Swapping side chains in a minibinder against a VapC toxin

The target is a VapC family toxin from a type II toxin-antitoxin system of Acidobacteriota.

Target sequence: MIAPDTNVLVRIITNDDASQASVAADVLRSNTVFLCKTVIMELEWVLRYSYDFDRETVGKALATLIGLRNSVIEDAAVVERAVEWYEEGMDLADALHLSSSNTVNTFVTFDRKMAIAASKQGISPTVQLLTDTEQH

Its site is largely helical, with a hydrophobic stretch beside an exposed loop and several charged side chains. The binder is an 81-residue miniprotein.

Starting design: MEEILKEAYNKLVEFLEKFLGSDERSKFAKKKLSSPVNPENLPALILILRGFFVIQGMEDVFDEVLKDLKEEIEKAKKEKQ

Modelled complex:
């Protein structure tokens, strides 16, 4: 079992360096591949903002990656929920933070966009938007 | 042209599903791959799918689908002359 860093996955998915992509593919092909939450989060960011893929394209790529027979996912159910929320519009980092916080009653944030996205999904834990002047 | 790209994408997804498991995360992946696609994203989706065929050692299958795609495009161009 091996765990790739983000750049190993990027080389294969984008093929932007054929030599490194070939080396990476040989290693991943021969192994069970462990994917941690932080690599999945960074991969989304790189594909979105360094390679300009849109949310739909990246969402399908992430779903496929976590669904591969030879992949093992850190907190797989948590990651699956995060990817679902991501495809429905939540930022992936926010989705991972929130889905990883499933043992608490309340998740607090200053991010209005995150709080709105979470309320639309009927998500647990409850997301509380904090303000500097407490809104009523 | 859009229909030719969509057919290639669907063929690739059909093959790729053979690399997925049978657990909940694999069922999720199948659902998302089969869901409606914005046609503007088809080239990018096909590009990204290549990586998964490479990881599974099935790049030759991907290349064959892409060869068929190129032939269909050239045929369509000639029929418009």
């Amino acid at each position: 079992m091996i765990a790739p860093d983000t750049n190993v996955l990027v080389r294969i998915i984008t093929n932007d360096d054929a030599s490194q992509a070939s080396v990476a593919a040989d290693v991943l092909r021969s192994n069970t591949v462990f994917l941690c939450k932080t690599v999945i989060m960074e991969l989304e960011w790189v594909l979105r903002y360094s390679y300009d893929f849109d949310r739909e394209t990246v969402g399908k790529a992430l779903a496929t990656l976590i669904g591969l027979r030879n992949s093992v996912i850190e907190d797989a159910a948590v990651v699956e929920r995060a990817v679902e929320w991501y495809e429905e519009g939540m930022d992936l980092a926010d989705a991972l933070h929130l889905s990883s916080s499933n043992t608490v009653n309340t998740f607090v944030t200053f991010d209005r966009k995150m709080a709105i996205a979470a309320s639309k999904q009927g998500i647990s834990p409850t997301v509380q938007l904090l303000t500097d002047t407490e809104q009523h | 042209m859009e229909e030719i790209l969509k057919e290639a994408y669907n063929k690739l997804v059909e093959f790729l599903e053979k690399f997925l498991g049978s657990d909940e995360r694999s069922k999720f992946a199948k659902k998302k791959l089969s869901s409606p696609v914005n046609p503007e994203n088809l080239p990018a989706l096909i590009l990204i799918l290549r990586g998964f065929f490479v990881i599974q050692g099935m790049e030759d299958v991907f290349d064959e689908v892409l060869k068929d795609l190129k032939e269909e495009i050239e045929k369509a161009k000639k029929e418009k002359q």

The structures and the effects of all swaps are computed, not measured. Each mutant is made from, and compared with, the best design so far, called the working design.

The first mutant carries L20Y and G51K, and its interaction is predicted to lose much strength. In a binder loop, Y20 hydrogen bonds to the backbone of target T64 but gives up leucine's contacts with L68 and R69. Binder K18 and F19 also lose their bonds to R69. In helix 3, K51 reaches target I12 and N15, apparently too little to offset the loosened loop.

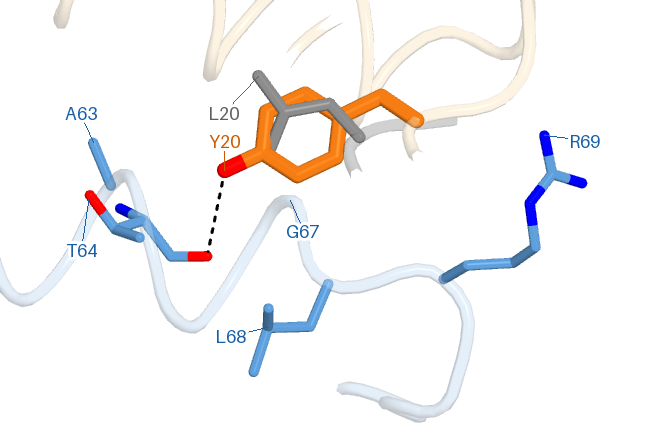
L20Y beside target T64, G67, L68 and R69, with the old side chain gray, the new one orange and target residues blue. Only one of the repeated predictions is pictured each time, with dashes for its possible hydrogen bonds; the text counts only contacts that most of the models share.

With G21Q and F28N, the binder is expected to grip the target worse. Q21 keeps the loop's backbone bond to target G67 and adds bonds to L68 and S71. In helix 2, however, F28 lay across target A63, E80, V83 and E84, a surface that small, polar asparagine only grazes. Either swap could be responsible.

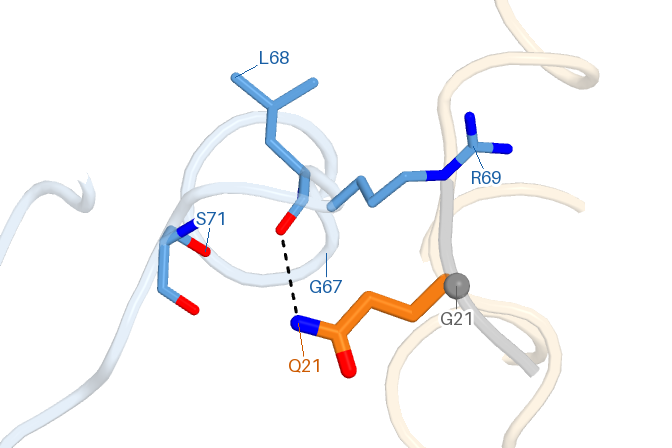
G21Q with target G67, L68, R69 and S71.

The F28M and A29Y mutant is modelled as a far weaker binder than the working design. M28 retains only target E80 and E84, while Y29 presses against A63, I66 and G67, where alanine made little contact. Binder R25 loses its hydrogen bonds to target L68 and S71, so the rigid new ring may displace this part of helix 2.

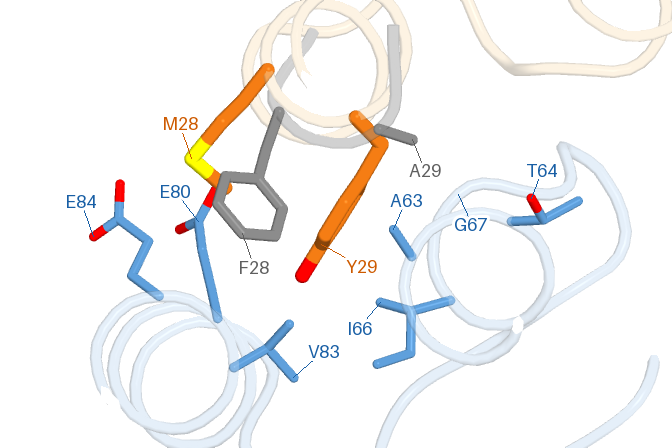
F28M and A29Y near target A63, I66, G67, E80 and E84.

L20A with G21E is likely a setback for binding. Alanine is too short to keep leucine's packing on target G67 and L68, and E21 makes no lasting contact where glycine bonded to G67. Binder K18 and F19 again let go of target R69, suggesting that the loop's shape supports its neighbors.

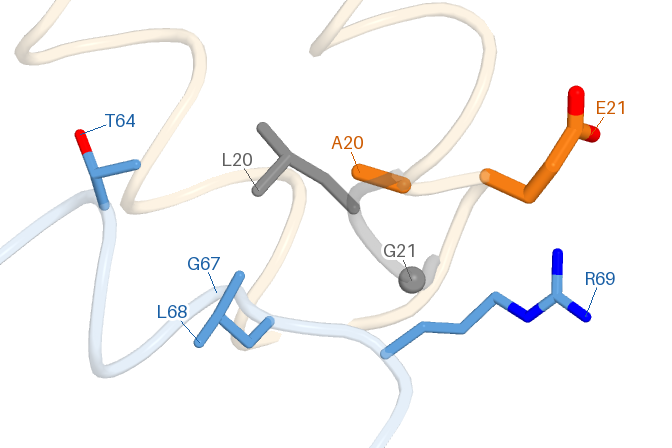
L20A and G21E beside target G67, L68 and R69.

The predicted outcome of A29R and I55Y is no real change in binding. R29 of the binder lies along target A63, T64 and G67. In helix 3, Y55 keeps isoleucine's contacts with target I12 and L28, extends to A25, R29 and L68, and hydrogen bonds to N70. Binder F19 and G21 lose backbone bonds, perhaps cancelling these gains. The starting design remains the working design.

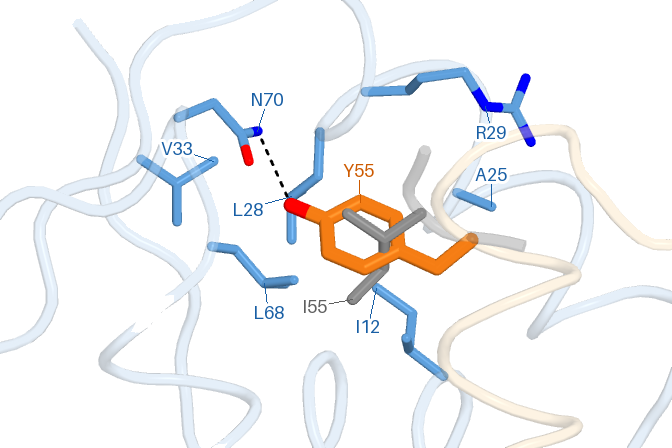
I55Y among target I12, A25, L28, R29, L68 and N70.

With V37A and L45I, the modelled interaction gains strength. Loop position 37 only brushes the target with either residue. In helix 3, I45 keeps leucine's packing on target T57 and K60 and adds E56, while binder N41 settles against target D54. The branched isoleucine may fit better here, although neither swap is tried alone. Both enter the working design.

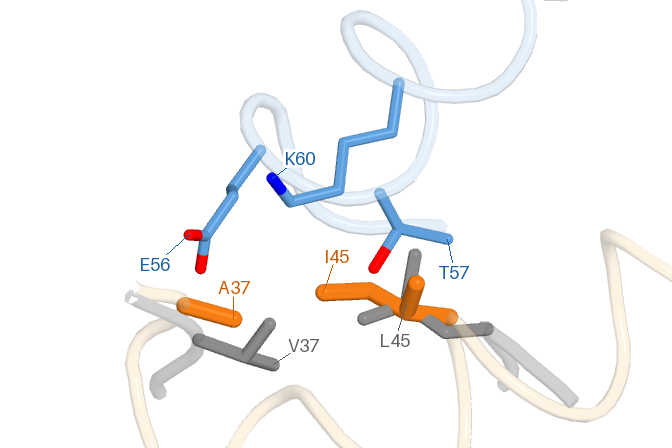
L45I and V37A with target E56, T57 and K60.

With L16M and S26N, the predicted grip is worse. In helix 1, M16 rests on target T64 just as leucine did, and in helix 2, N26 hydrogen bonds to the backbone of target G67. Binder V54 slips off target I12, but the contacts offer no clear explanation.

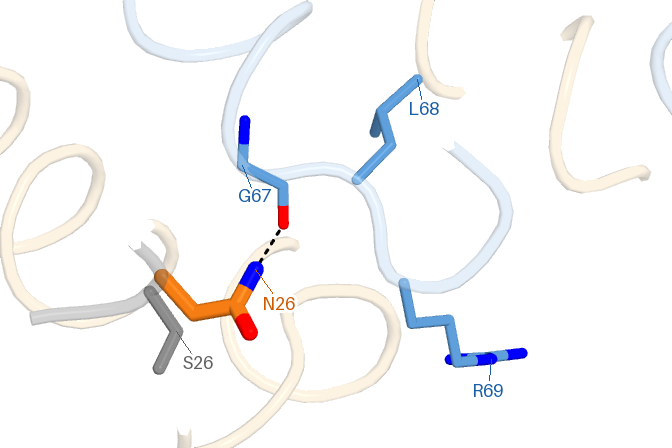
S26N beside target G67, L68 and R69.

Set against the working design, the Y9H and F19M mutant is a weaker binder in the prediction. Both helix 1 positions keep their roles: H9 skims target K60, and M19 holds the backbone bond to R69. Binder S35 loses a hydrogen bond to target K60. The two aromatic residues may have helped mainly by supporting the binder's own fold.

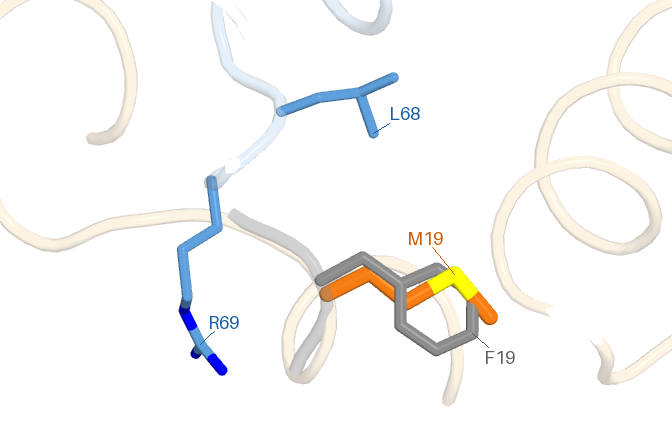
F19M next to target L68 and R69.

A44T with F52E is likely a wash for binding, and the pair is not kept. In helix 3, T44 adds target F53 to alanine's contact with T57. E52 still touches target T64 and L65 but loses phenylalanine's packing on A61 and L68. A charge on this hydrophobic surface would normally be costly; T44, or a new bond from binder Y9 to target K60, may compensate.

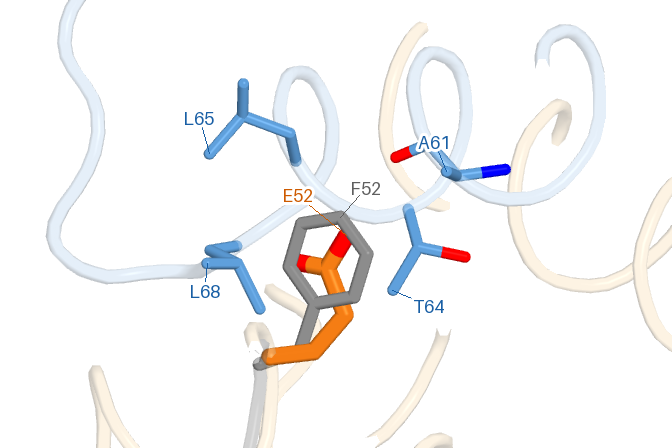
F52E against target A61, T64, L65 and L68.

The computed outcome of F19L and L33A is a loss of binding. L19 preserves the backbone bond to target R69, and A33, in helix 2, bonds through the backbone to K60, which leucine hardly touched. Binder R25, I45 and V54 each shed a contact. Both replacements of F19 have now fared worse, hinting that its ring matters, though each had a partner swap.

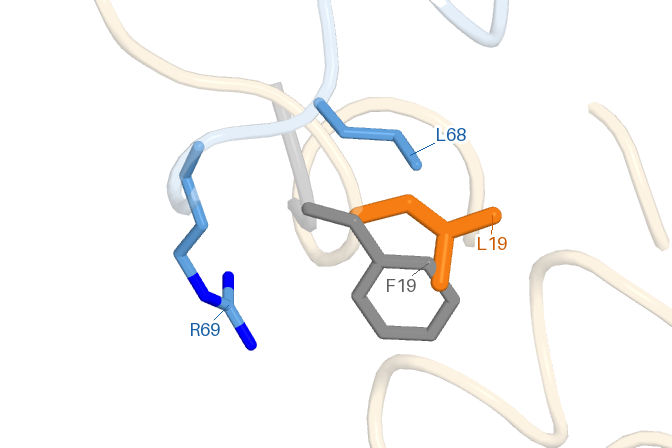
F19L next to target L68 and R69.

The interaction made by the F28L and K32R mutant is expected to keep its strength, so the working design stands. L28 touches target E80 and E84 but leaves A63, I66 and V83. R32, also in helix 2, retains lysine's salt bridge to target E87 and packs on K60, despite their like charges. A ring at position 28 thus seems dispensable, at least alongside R32.

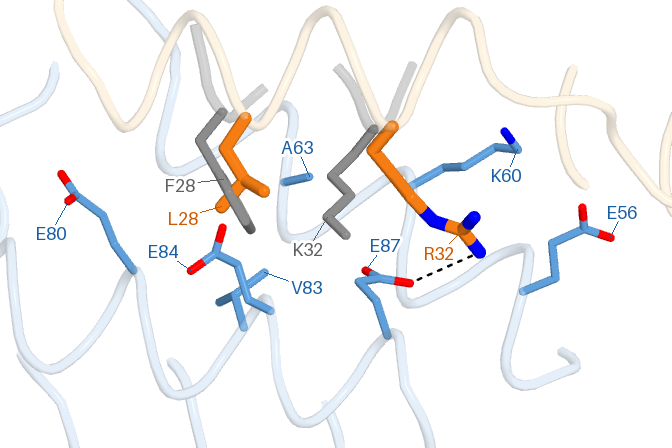
K32R and F28L with target K60, A63, E80, E84 and E87.

With G21Q and V54M, the binder grips worse in the model. Q21 again bonds to the backbone of target L68 and S71, while binder R25 loses bonds to I66, L68 and S71. Glutamine may be competing with arginine for the same partners. In helix 3, M54 trades valine's packing on target I12 for A21 and A25, which could also contribute.

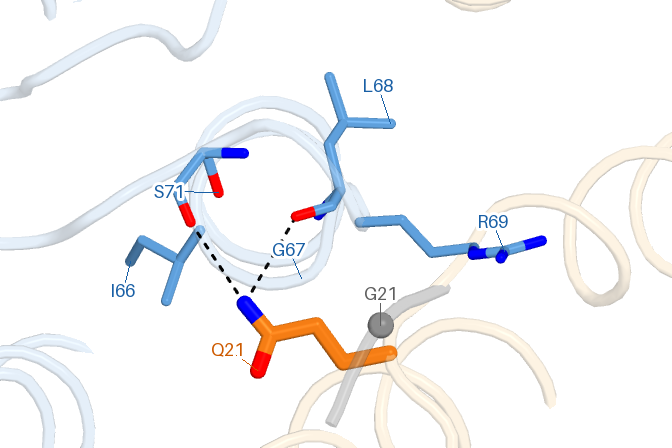
G21Q beside target I66, G67, L68, R69 and S71.

The R25K and I45V mutant is predicted to be an equivalent binder, and is set aside. Lysine can also donate hydrogen bonds to backbone carbonyls, and K25 keeps those to target I66, L68 and S71, losing the one to the S71 side chain. The shorter V45 holds target T57 and K60 but misses E56. Both conservative swaps seem to preserve what matters.

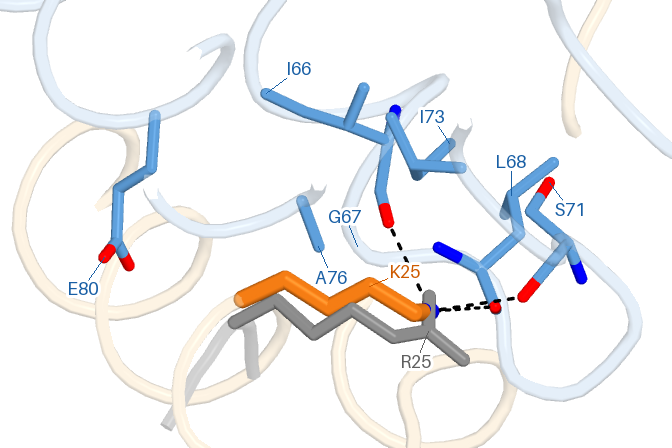
R25K with target I66, L68, S71 and I73.

F28W with S35K is likely an improvement in binding. Tryptophan covers the same target residues as phenylalanine, A63, I66, E80, V83 and E84, and its ring NH allows a hydrogen bond to E84. In the loop after helix 2, K35 trades serine's side-chain bond to target K60 for a salt bridge with E87. Binder K32 also pairs with target E84. Both swaps plausibly suit this acidic patch, and both join the working design.

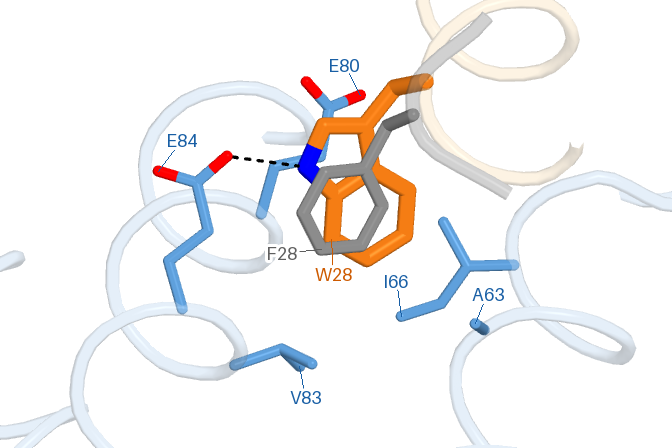
F28W against target A63, I66, E80, V83 and E84.

The expected outcome of K32Q and N41H is essentially unchanged binding, and neither is adopted. Neutral Q32 loses the salt bridges to target E84 and E87 but keeps the backbone bond to K60. In helix 3, H41 reproduces asparagine's hydrogen bonds to target D54 and E56. The lost bridges may be worth little, perhaps because binder K35 still supplies positive charge nearby.

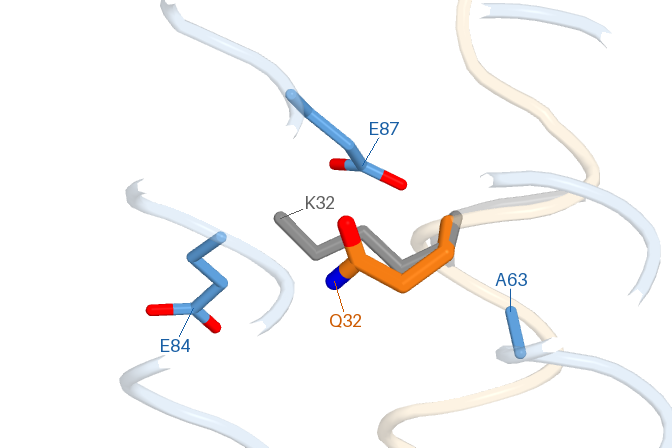
K32Q near target A63, E84 and E87.

With R25N and G51N, the interaction is predicted to lose strength. N25 forms none of arginine's hydrogen bonds to target I66, L68 and S71, probably because it lacks the reach and charge that lysine shares. N51 gains packing and a hydrogen bond at target I13, but binder F52 comes away from target A61.

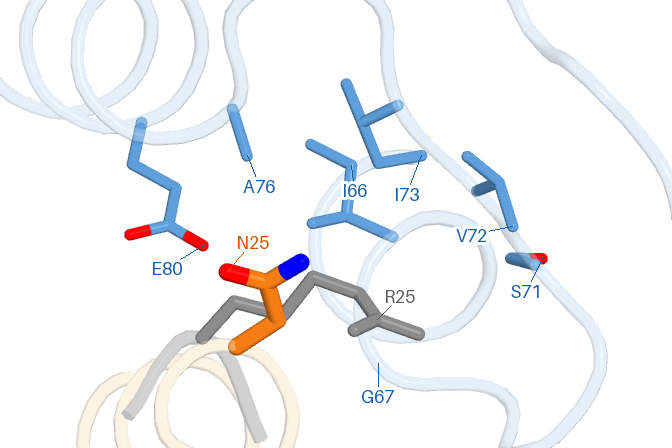
R25N facing target I66, G67, S71 and I73.

The best design overall carries F28W, S35K, V37A and L45I. It is predicted to bind better than the start, with a confidently modelled interface.

Final design: MEEILKEAYNKLVEFLEKFLGSDERSKWAKKKLSKPANPENLPAIILILRGFFVIQGMEDVFDEVLKDLKEEIEKAKKEKQ

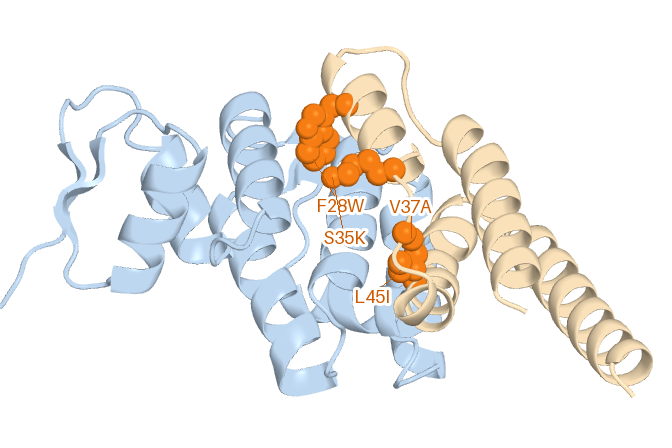
The final complex, with the target pale blue, the binder pale orange and side chains that differ from the start as orange spheres.

The predictions favor a long, positive side chain at binder position 25, arginine or lysine, to bond with the backbone of target I66, L68 and S71. Beside it, they favor keeping F19, L20 and G21 along target G67 to R69. At the acidic patch around target E84 and E87, the preferred pairing is tryptophan at binder position 28 with lysine at 35, while the charge at 32 appears optional.

Binder helix 3 supplies most of the hydrophobic packing: I45 on target T57 and K60, I48 and F52 around I13 and A61, and I55 on I12 and L28. Positions 45, 52 and 55 each tolerate a change, and position 41 needs only what asparagine or histidine offers, hydrogen bonds to target D54 and E56. Because all swaps come in pairs, individual blame is uncertain, but the predictions argue against altering binder positions 19 to 21, shortening 25 to asparagine, combining M28 with Y29, or placing lysine or asparagine at 51.